# Reading a nanobody interface with a condensation complex subunit

The target is a bacterial protein annotated as non-SMC mitotic condensation complex subunit 1, possibly a single domain of it.

Target sequence: MNEIILKLKDKDDKAAYEYSKILRAESAESDKYLHMIPEFAGMLDDKSSYVRTRAFLLICNQARWAKDGQLAEFFDRMSALLYDSKPTVVRQCLQALHEVALYRSEMTDMIIDAVDKIDVSKYKDSISPLIEKDIKELMKVLG

Starting binder, a 113-residue nanobody: QVQLQESGGGLVQPGGSLRLSCAASGTNIRLLYLGWYRQAPGKERELVASIFWGGGARYAESVEGRFTISRDNVKNTLYLQMNSLKPEDTAMYYCRDEIYDSWGQGTQVTVSS

A model of the two together, with the target as the first chain:
């Protein structure tokens, strides 16, 4: 298993989170982790919601470096997190998709289709409006 | 430019039914957060129904059980099925999108014996 993947899945969640922030900051500066999209995608179905979310965010952070098809190939697997039982996963993933929308205009229809299927009514009344707000903000960027 | 055009209003007897349509143009209706509003003479505009992504809906208490909001993504059209109409449902009905703060011109519904 890749050492980077091991650190992102560390039992010490605080350490894994801090490590993920370093990778995300470095991804803003260069294509250093672009080649790792398949490995990050392998984490999308992890039993830990923290690990699943990190994977999604890291893949989205490659959007500015990716070529046509590099993210789109994995989008079906990524989109599963938009229907996650935990609303915090859904909200973070919706926010992360702004970068994909900005740099990967060819993925716009894919994102719209996936987001249109989100059933906000399955979450508590106190939370559904927050997810609705996140979707409204993303749809503005996509339109 | 998002544009919304309502149709389907008219004069109907109490207990009757009407179906309102709101055709969206200039964008994919899936990008919009849509609802129906109404304004009776001398009253403020009020929310009647709204529809969410995933097909969920909210209704004003006064219309719940009688009205149904729906969206057809292929036709790019929002609908309001109004059953068991009452004189107090008489109003100008508007389609609105909250994303771009766009309003249609309205369609008049008059319920009169």
């Amino acid at each position: 298993m890749n050492e980077i993947i091991l650190k992102l899945k560390d039992k010490d969640d605080k350490a894994a989170y801090e490590y993920s922030k370093i990778l995300r900051a470095e991804s803003a500066e260069s294509d250093k982790y672009l080649h790792m999209i398949p490995e990050f995608a392998g984490m999308l179905d992890d039993k830990s919601s923290y690990v699943r979310t990190r994977a999604f965010l890291l893949i989205c952070n490659q959007a500015r470096w990716a070529k046509d098809g590099q993210l789109a190939e994995f989008f079906d697997r990524m989109s599963a997190l938009l229907y996650d039982s935990k609303p915090t996963v859904v909200r973070q993933c919706l926010q992360a998709l702004h970068e994909v929308a900005l740099y990967r205009s060819e993925m716009t229809d894919m994102i719209i289709d996936a987001v249109d299927k989100i059933d906000v009514s399955k979450y508590k009344d106190s939370i559904s409006p927050l997810i609705e707000k996140d979707i409204k903000e993303l749809m503005k960027v996509l339109g | 430019q998002v544009q919304l055009q309502e149709s389907g209003g008219g004069l109907v007897q109490p207990g009757g039914s009407l179906r309102l349509s709101c055709a969206a143009s200039g964008t994919n209706i899936r990008l919009l957060y849509l609802g129906w509003y109404r304004q009776a003479p001398g009253k403020e505009r009020e929310l009647v129904a709204s529809i969410f992504w995933g097909g969920g809906a909210r209704y004003a208490e006064s219309v719940e059980g009688r009205f149904t909001i729906s969206r057809d993504n292929v036709k790019n059209t929002l609908y309001l099925q109004m059953n068991s109409l009452k004189p107090e449902d008489t109003a100008m009905y508007y389609c609105r999108d909250e994303i771009y703060d766009s309003w249609g011109q309205g369609t008049q519904v008059t319920v009169s014996s």

The site lies on the target's C-terminal helices and includes acidic D109, D116 and E132, nonpolar I112, I135, M139 and L142, basic K136 and K140, and the terminal G143. Numbering is sequential along each chain and follows no antibody scheme. Nothing here is measured; structures and outcomes alike are computed.

## Step 1: E98G and I99E

Problem: What verdict would you give E98G and I99E, both in CDR3?

Solution: Unfavourable; predicted binding goes down. Binder E98 forms a salt bridge with target K136, and binder I99 rests against K136 and K140. The replacements remove that acid and swap the nonpolar neighbour for a charged one, and the variant cannot be placed reliably. The starting design remains the running best.

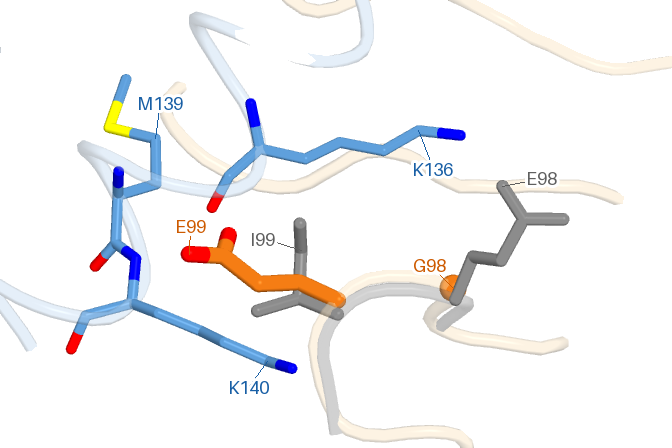
E98G and I99E laid onto the earlier pose, with old side chains gray, new ones orange and target K136, M139 and K140 blue. Throughout, dashed lines are the polar contacts of just the one model drawn; the text goes by what most predictions agree on, which may be fewer bonds.

## Step 2: L31I, W53Y and I99V

Problem: How do L31I, W53Y and I99V, one in each CDR, alter the interaction?

Solution: The predicted interaction is enhanced, and this becomes the running best. Binder I31 keeps target I112, M139 and G143 but loses L142. The smaller Y53 ring keeps target I135, K136 and M139 but leaves D116, while V99 still meets both target lysines. Elsewhere, binder Y33 settles against target E132, and binder Y100 against K140. Trimming bulk may let neighbours approach, though no single replacement can claim the gain.

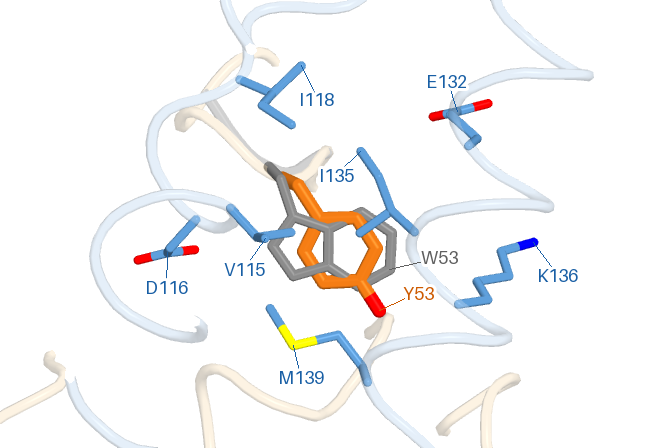
W53Y among target V115, D116, I118, E132, I135, K136 and M139.

## Step 3: Y33L, G54S and Y100R

Problem: Do Y33L, G54S and Y100R weaken binding?

Solution: Yes, predicted binding falls sharply, and the running best stands. Leucine cannot reproduce the hydrogen bond from Y33 in CDR1 to target E132. Serine may crowd the backbone bond between binder G54 and target D116, and arginine brings positive charge toward target K140. With no dependable arrangement emerging, these remain inferences.

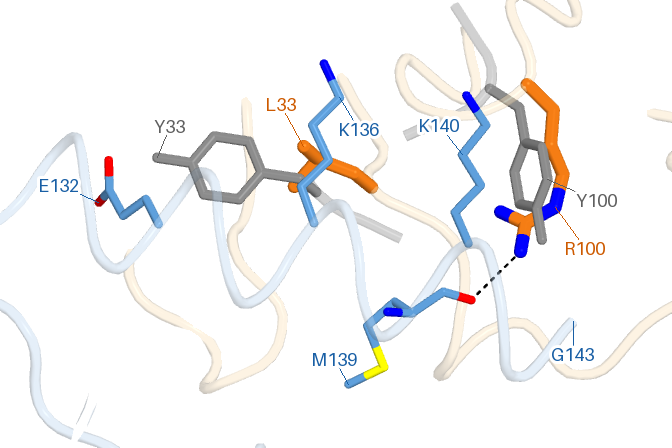
Y100R and Y33L with target E132, K136, M139, K140 and G143.

## Step 4: R30T, Y33F and G54N

Problem: What is your verdict on R30T, Y33F and G54N?

Solution: Very unfavourable; modelled binding drops steeply, so none is kept. Threonine cannot replace the salt bridge from R30 in CDR1 to target D113, phenylalanine lacks the hydroxyl for target E132, and asparagine adds bulk beside target D116. Any of these could explain why the variant finds no clear seat.

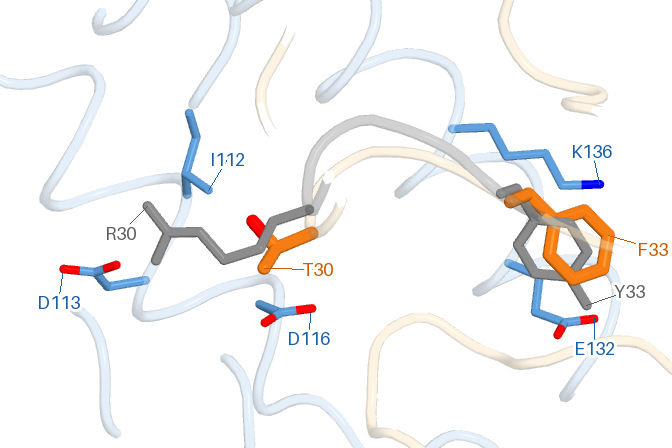
Y33F and R30T laid onto the earlier pose, beside target I112, D113, D116, E132 and K136.

## Step 5: I31L and V99I

Problem: What do I31L and V99I do to the interaction?

Solution: The predicted interaction is greatly diminished, and I31 and V99 stay. They lie against target I112, M139 and G143, and target K136 and K140, respectively; their replacements have no trustworthy placement. This variant is simply the starting design plus W53Y, so that replacement alone does not reproduce the gain in step 2. Side-chain shape apparently matters at one or both positions.

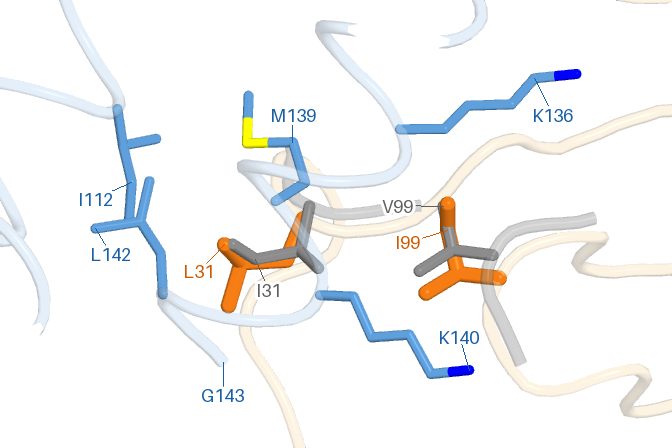
I31L and V99I with target I112, K136, M139, K140, L142 and G143.

## Step 6: T27V, Y53G and Y100H

Problem: Do T27V, Y53G and Y100H weaken binding?

Solution: Yes, severely in the prediction, and the running best holds. T27 in CDR1 only grazes target G143, whereas binder Y53 covers target I135, K136 and M139, and binder Y100 leans on K140. Deleting one ring and shrinking another plausibly costs packing, although the variant's position is unresolved.

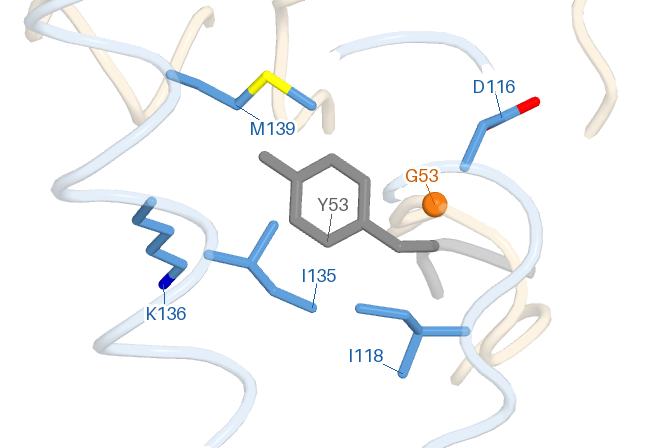
Y53G with target D116, I118, I135, K136 and M139.

## Step 7: I31L and Y53D

Problem: How would you judge I31L with Y53D?

Solution: Strongly unfavourable; expected binding goes down, and both are discarded. No convincing complex emerges. Aspartate puts a charge where the binder's ring covers target I135 and M139, close to acidic D116, which is probably costly. Leucine also changes the branching beside target I112.

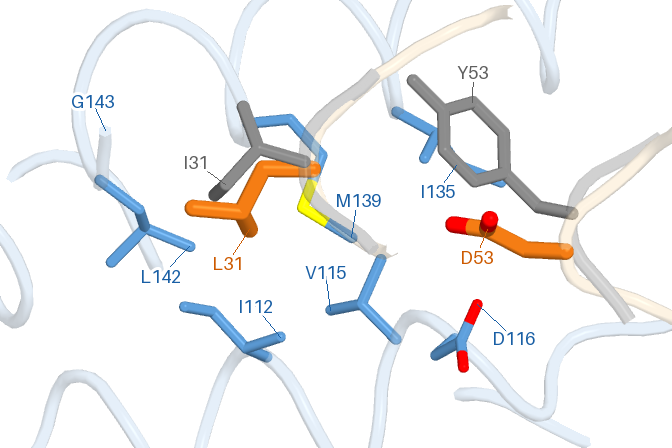
I31L and Y53D laid onto the earlier pose, near target I112, D116, I135, M139 and L142.

## Step 8: Y53I and G54S

Problem: How do the CDR2 replacements Y53I and G54S alter the interaction?

Solution: The computed interaction is much diminished, leaving the running best unchanged. Isoleucine is nonpolar but may not cover target I135 and M139 as a flat ring does. Serine may disturb the backbone bond to target D116. The docking is too uncertain to separate these ideas.

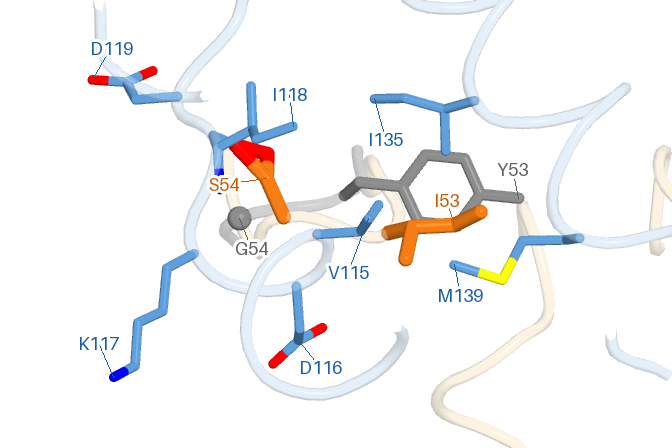
Y53I and G54S with target V115 through D119, I135 and M139.

## Step 9: Y53R and D101E

Problem: Does combining Y53R with D101E weaken binding?

Solution: Yes, the predicted loss is large, and neither is retained. D101 in CDR3 has no lasting contact, so suspicion falls on arginine, which replaces the ring's packing with a positive charge beside target K136. The variant has no settled orientation, however, and D101E could act indirectly.

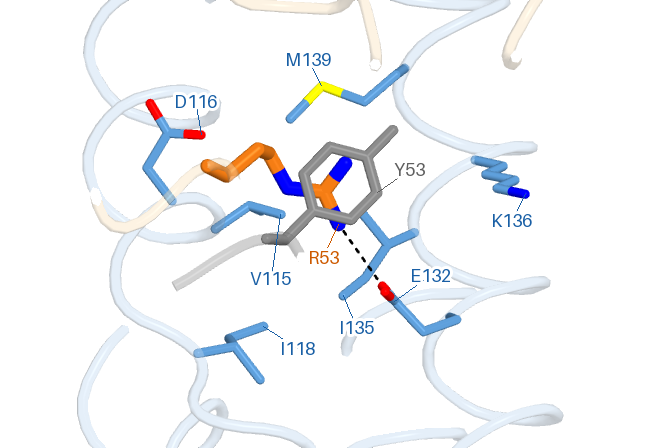
Y53R with target D116, E132, I135, K136 and M139.

## Step 10: I31V and Y53S

Problem: What verdict do I31V and Y53S earn?

Solution: Very unfavourable; predicted binding plunges, and the running best stays. Binder I31 and Y53 both touch target M139, and both replacements are smaller. They probably leave this nonpolar patch poorly covered, though their contacts cannot be assigned.

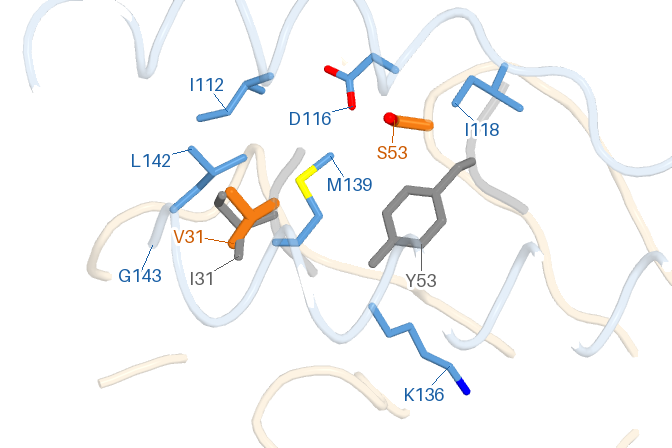
Y53S and I31V with target I112, D116, K136, M139 and L142.

## Step 11: I31T and E98D

Problem: How do I31T and E98D change the interaction?

Solution: The modelled interaction is heavily diminished, so both are dropped. Threonine brings a hydroxyl to where isoleucine meets target I112 and M139, and aspartate shortens the reach toward target K136. Either might account for the lack of a well-defined complex.

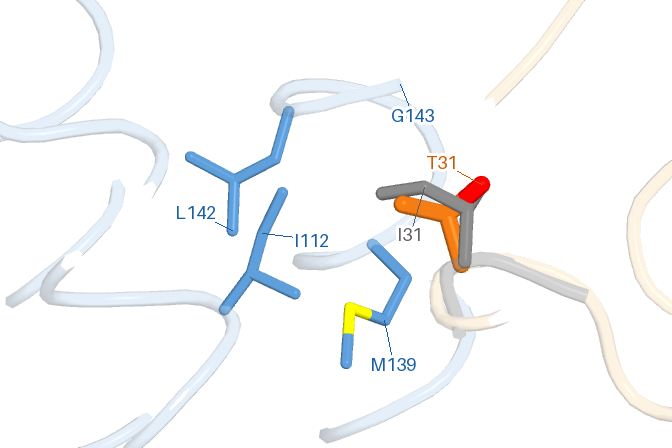
I31T with target I112, M139, L142 and G143.

## Step 12: T27H, Y53I and G54I

Problem: Do T27H, Y53I and G54I weaken binding?

Solution: Yes, predicted binding is far weaker, and the running best is unchanged. Histidine enlarges a residue that just brushes target G143, the ring over target I135 and M139 disappears, and a branched side chain replaces glycine beside target D116. Crowding and lost packing are plausible, but no reliable geometry confirms them.

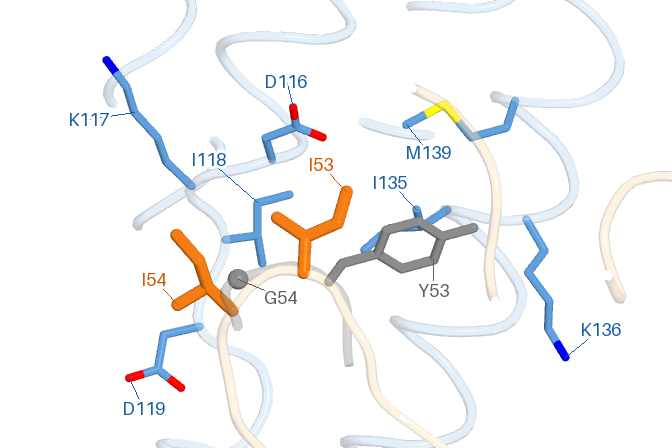
G54I and Y53I with target D116 through D119, I135, K136 and M139.

## Step 13: Y33K and F52S

Problem: What verdict would you give Y33K and F52S?

Solution: Highly favourable; predicted binding rises greatly, making this the running best. Binder K33 forms a salt bridge with target E132, where tyrosine offers a hydrogen bond and packing. In CDR2, F52 only skims target E132, whereas S52 hydrogen-bonds to target D116. Both suit an acidic surface, though their contributions are not separated.

The neighbours adjust too. Binder Y53 gains packing and a backbone hydrogen bond with target D116. Binder R30 leaves D116 and moves its salt bridge from target D113 to D109, while binder I31 loses target I112.

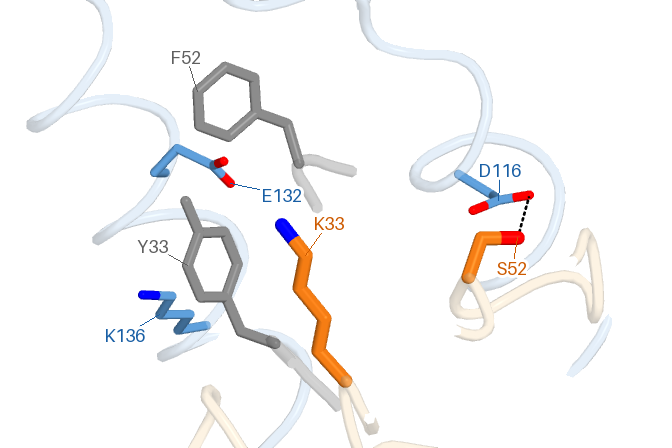
Y33K and F52S with target D116, E132 and K136.

## Step 14: S52F and Y100F

Problem: How do S52F and Y100F alter the interaction?

Solution: The predicted interaction is greatly diminished, so S52 and Y100 stay. Binder F100 still rests on target K140, but F52 gives up the hydrogen bond to target D116 for glancing contact with V120 and E132. Binder K33 loses its bridge to target E132 and lies against K136. Binder R30 returns to target D113, and I31 trades target L142 for I112. This suggests that the lysine's bridge depends on a small neighbour at binder position 52, although Y100F may contribute.

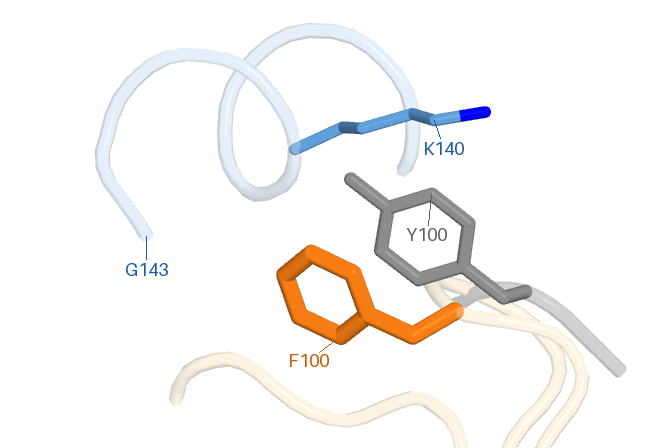
Y100F with target K140 and G143.

## Step 15: S52N, E98Y and V99Y

Problem: Do S52N, E98Y and V99Y weaken binding?

Solution: Yes, by a wide predicted margin, and none is carried forward. Asparagine may be too long to copy serine's bond to target D116. Binder E98 now only brushes target K136, while V99 fits against target M139 and K140, where added rings may crowd the loop. The new contacts remain undetermined.

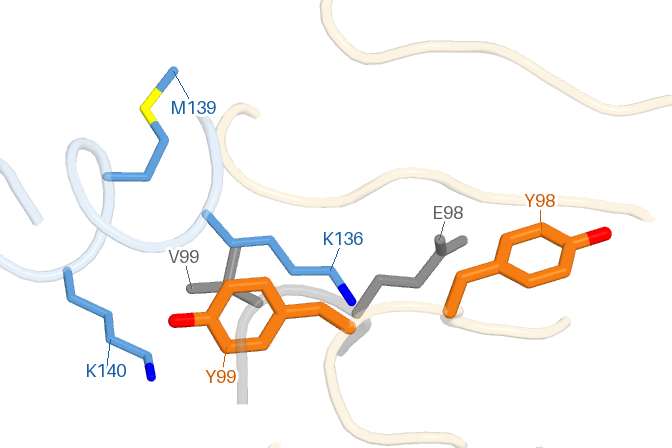
V99Y and E98Y with target K136, M139 and K140.

## What this target wants

The best design overall comes from step 13 and carries L31I, Y33K, F52S, W53Y and I99V. It is predicted to bind far better than the starting design, with moderate confidence in its interface.

Final sequence: QVQLQESGGGLVQPGGSLRLSCAASGTNIRILKLGWYRQAPGKERELVASISYGGGARYAESVEGRFTISRDNVKNTLYLQMNSLKPEDTAMYYCRDEVYDSWGQGTQVTVSS

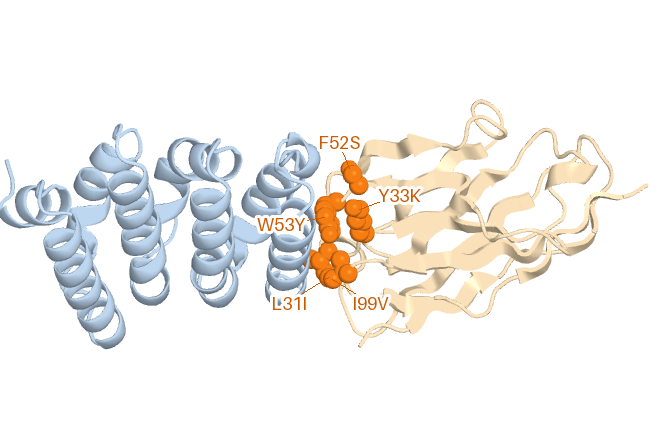
The final complex, with the target pale blue, the binder pale orange and side chains that differ from the start as orange spheres.

The predictions favour positive charges at binder positions 30 and 33, facing target D109 and E132. They also favour a CDR2 that hydrogen-bonds to target D116 through a small S52 and the backbones of Y53 and G54. For packing, they favour the Y53 ring over target I135 and M139, branched I31 against target M139, L142 and G143, and compact V99 with aromatic Y100 along target K140.

They disfavour variants that remove the ring at binder position 53, add a side chain at 54, enlarge 52 or 99, or reshape I31. Because these replacements all come in combinations, each caution is an inference about its position.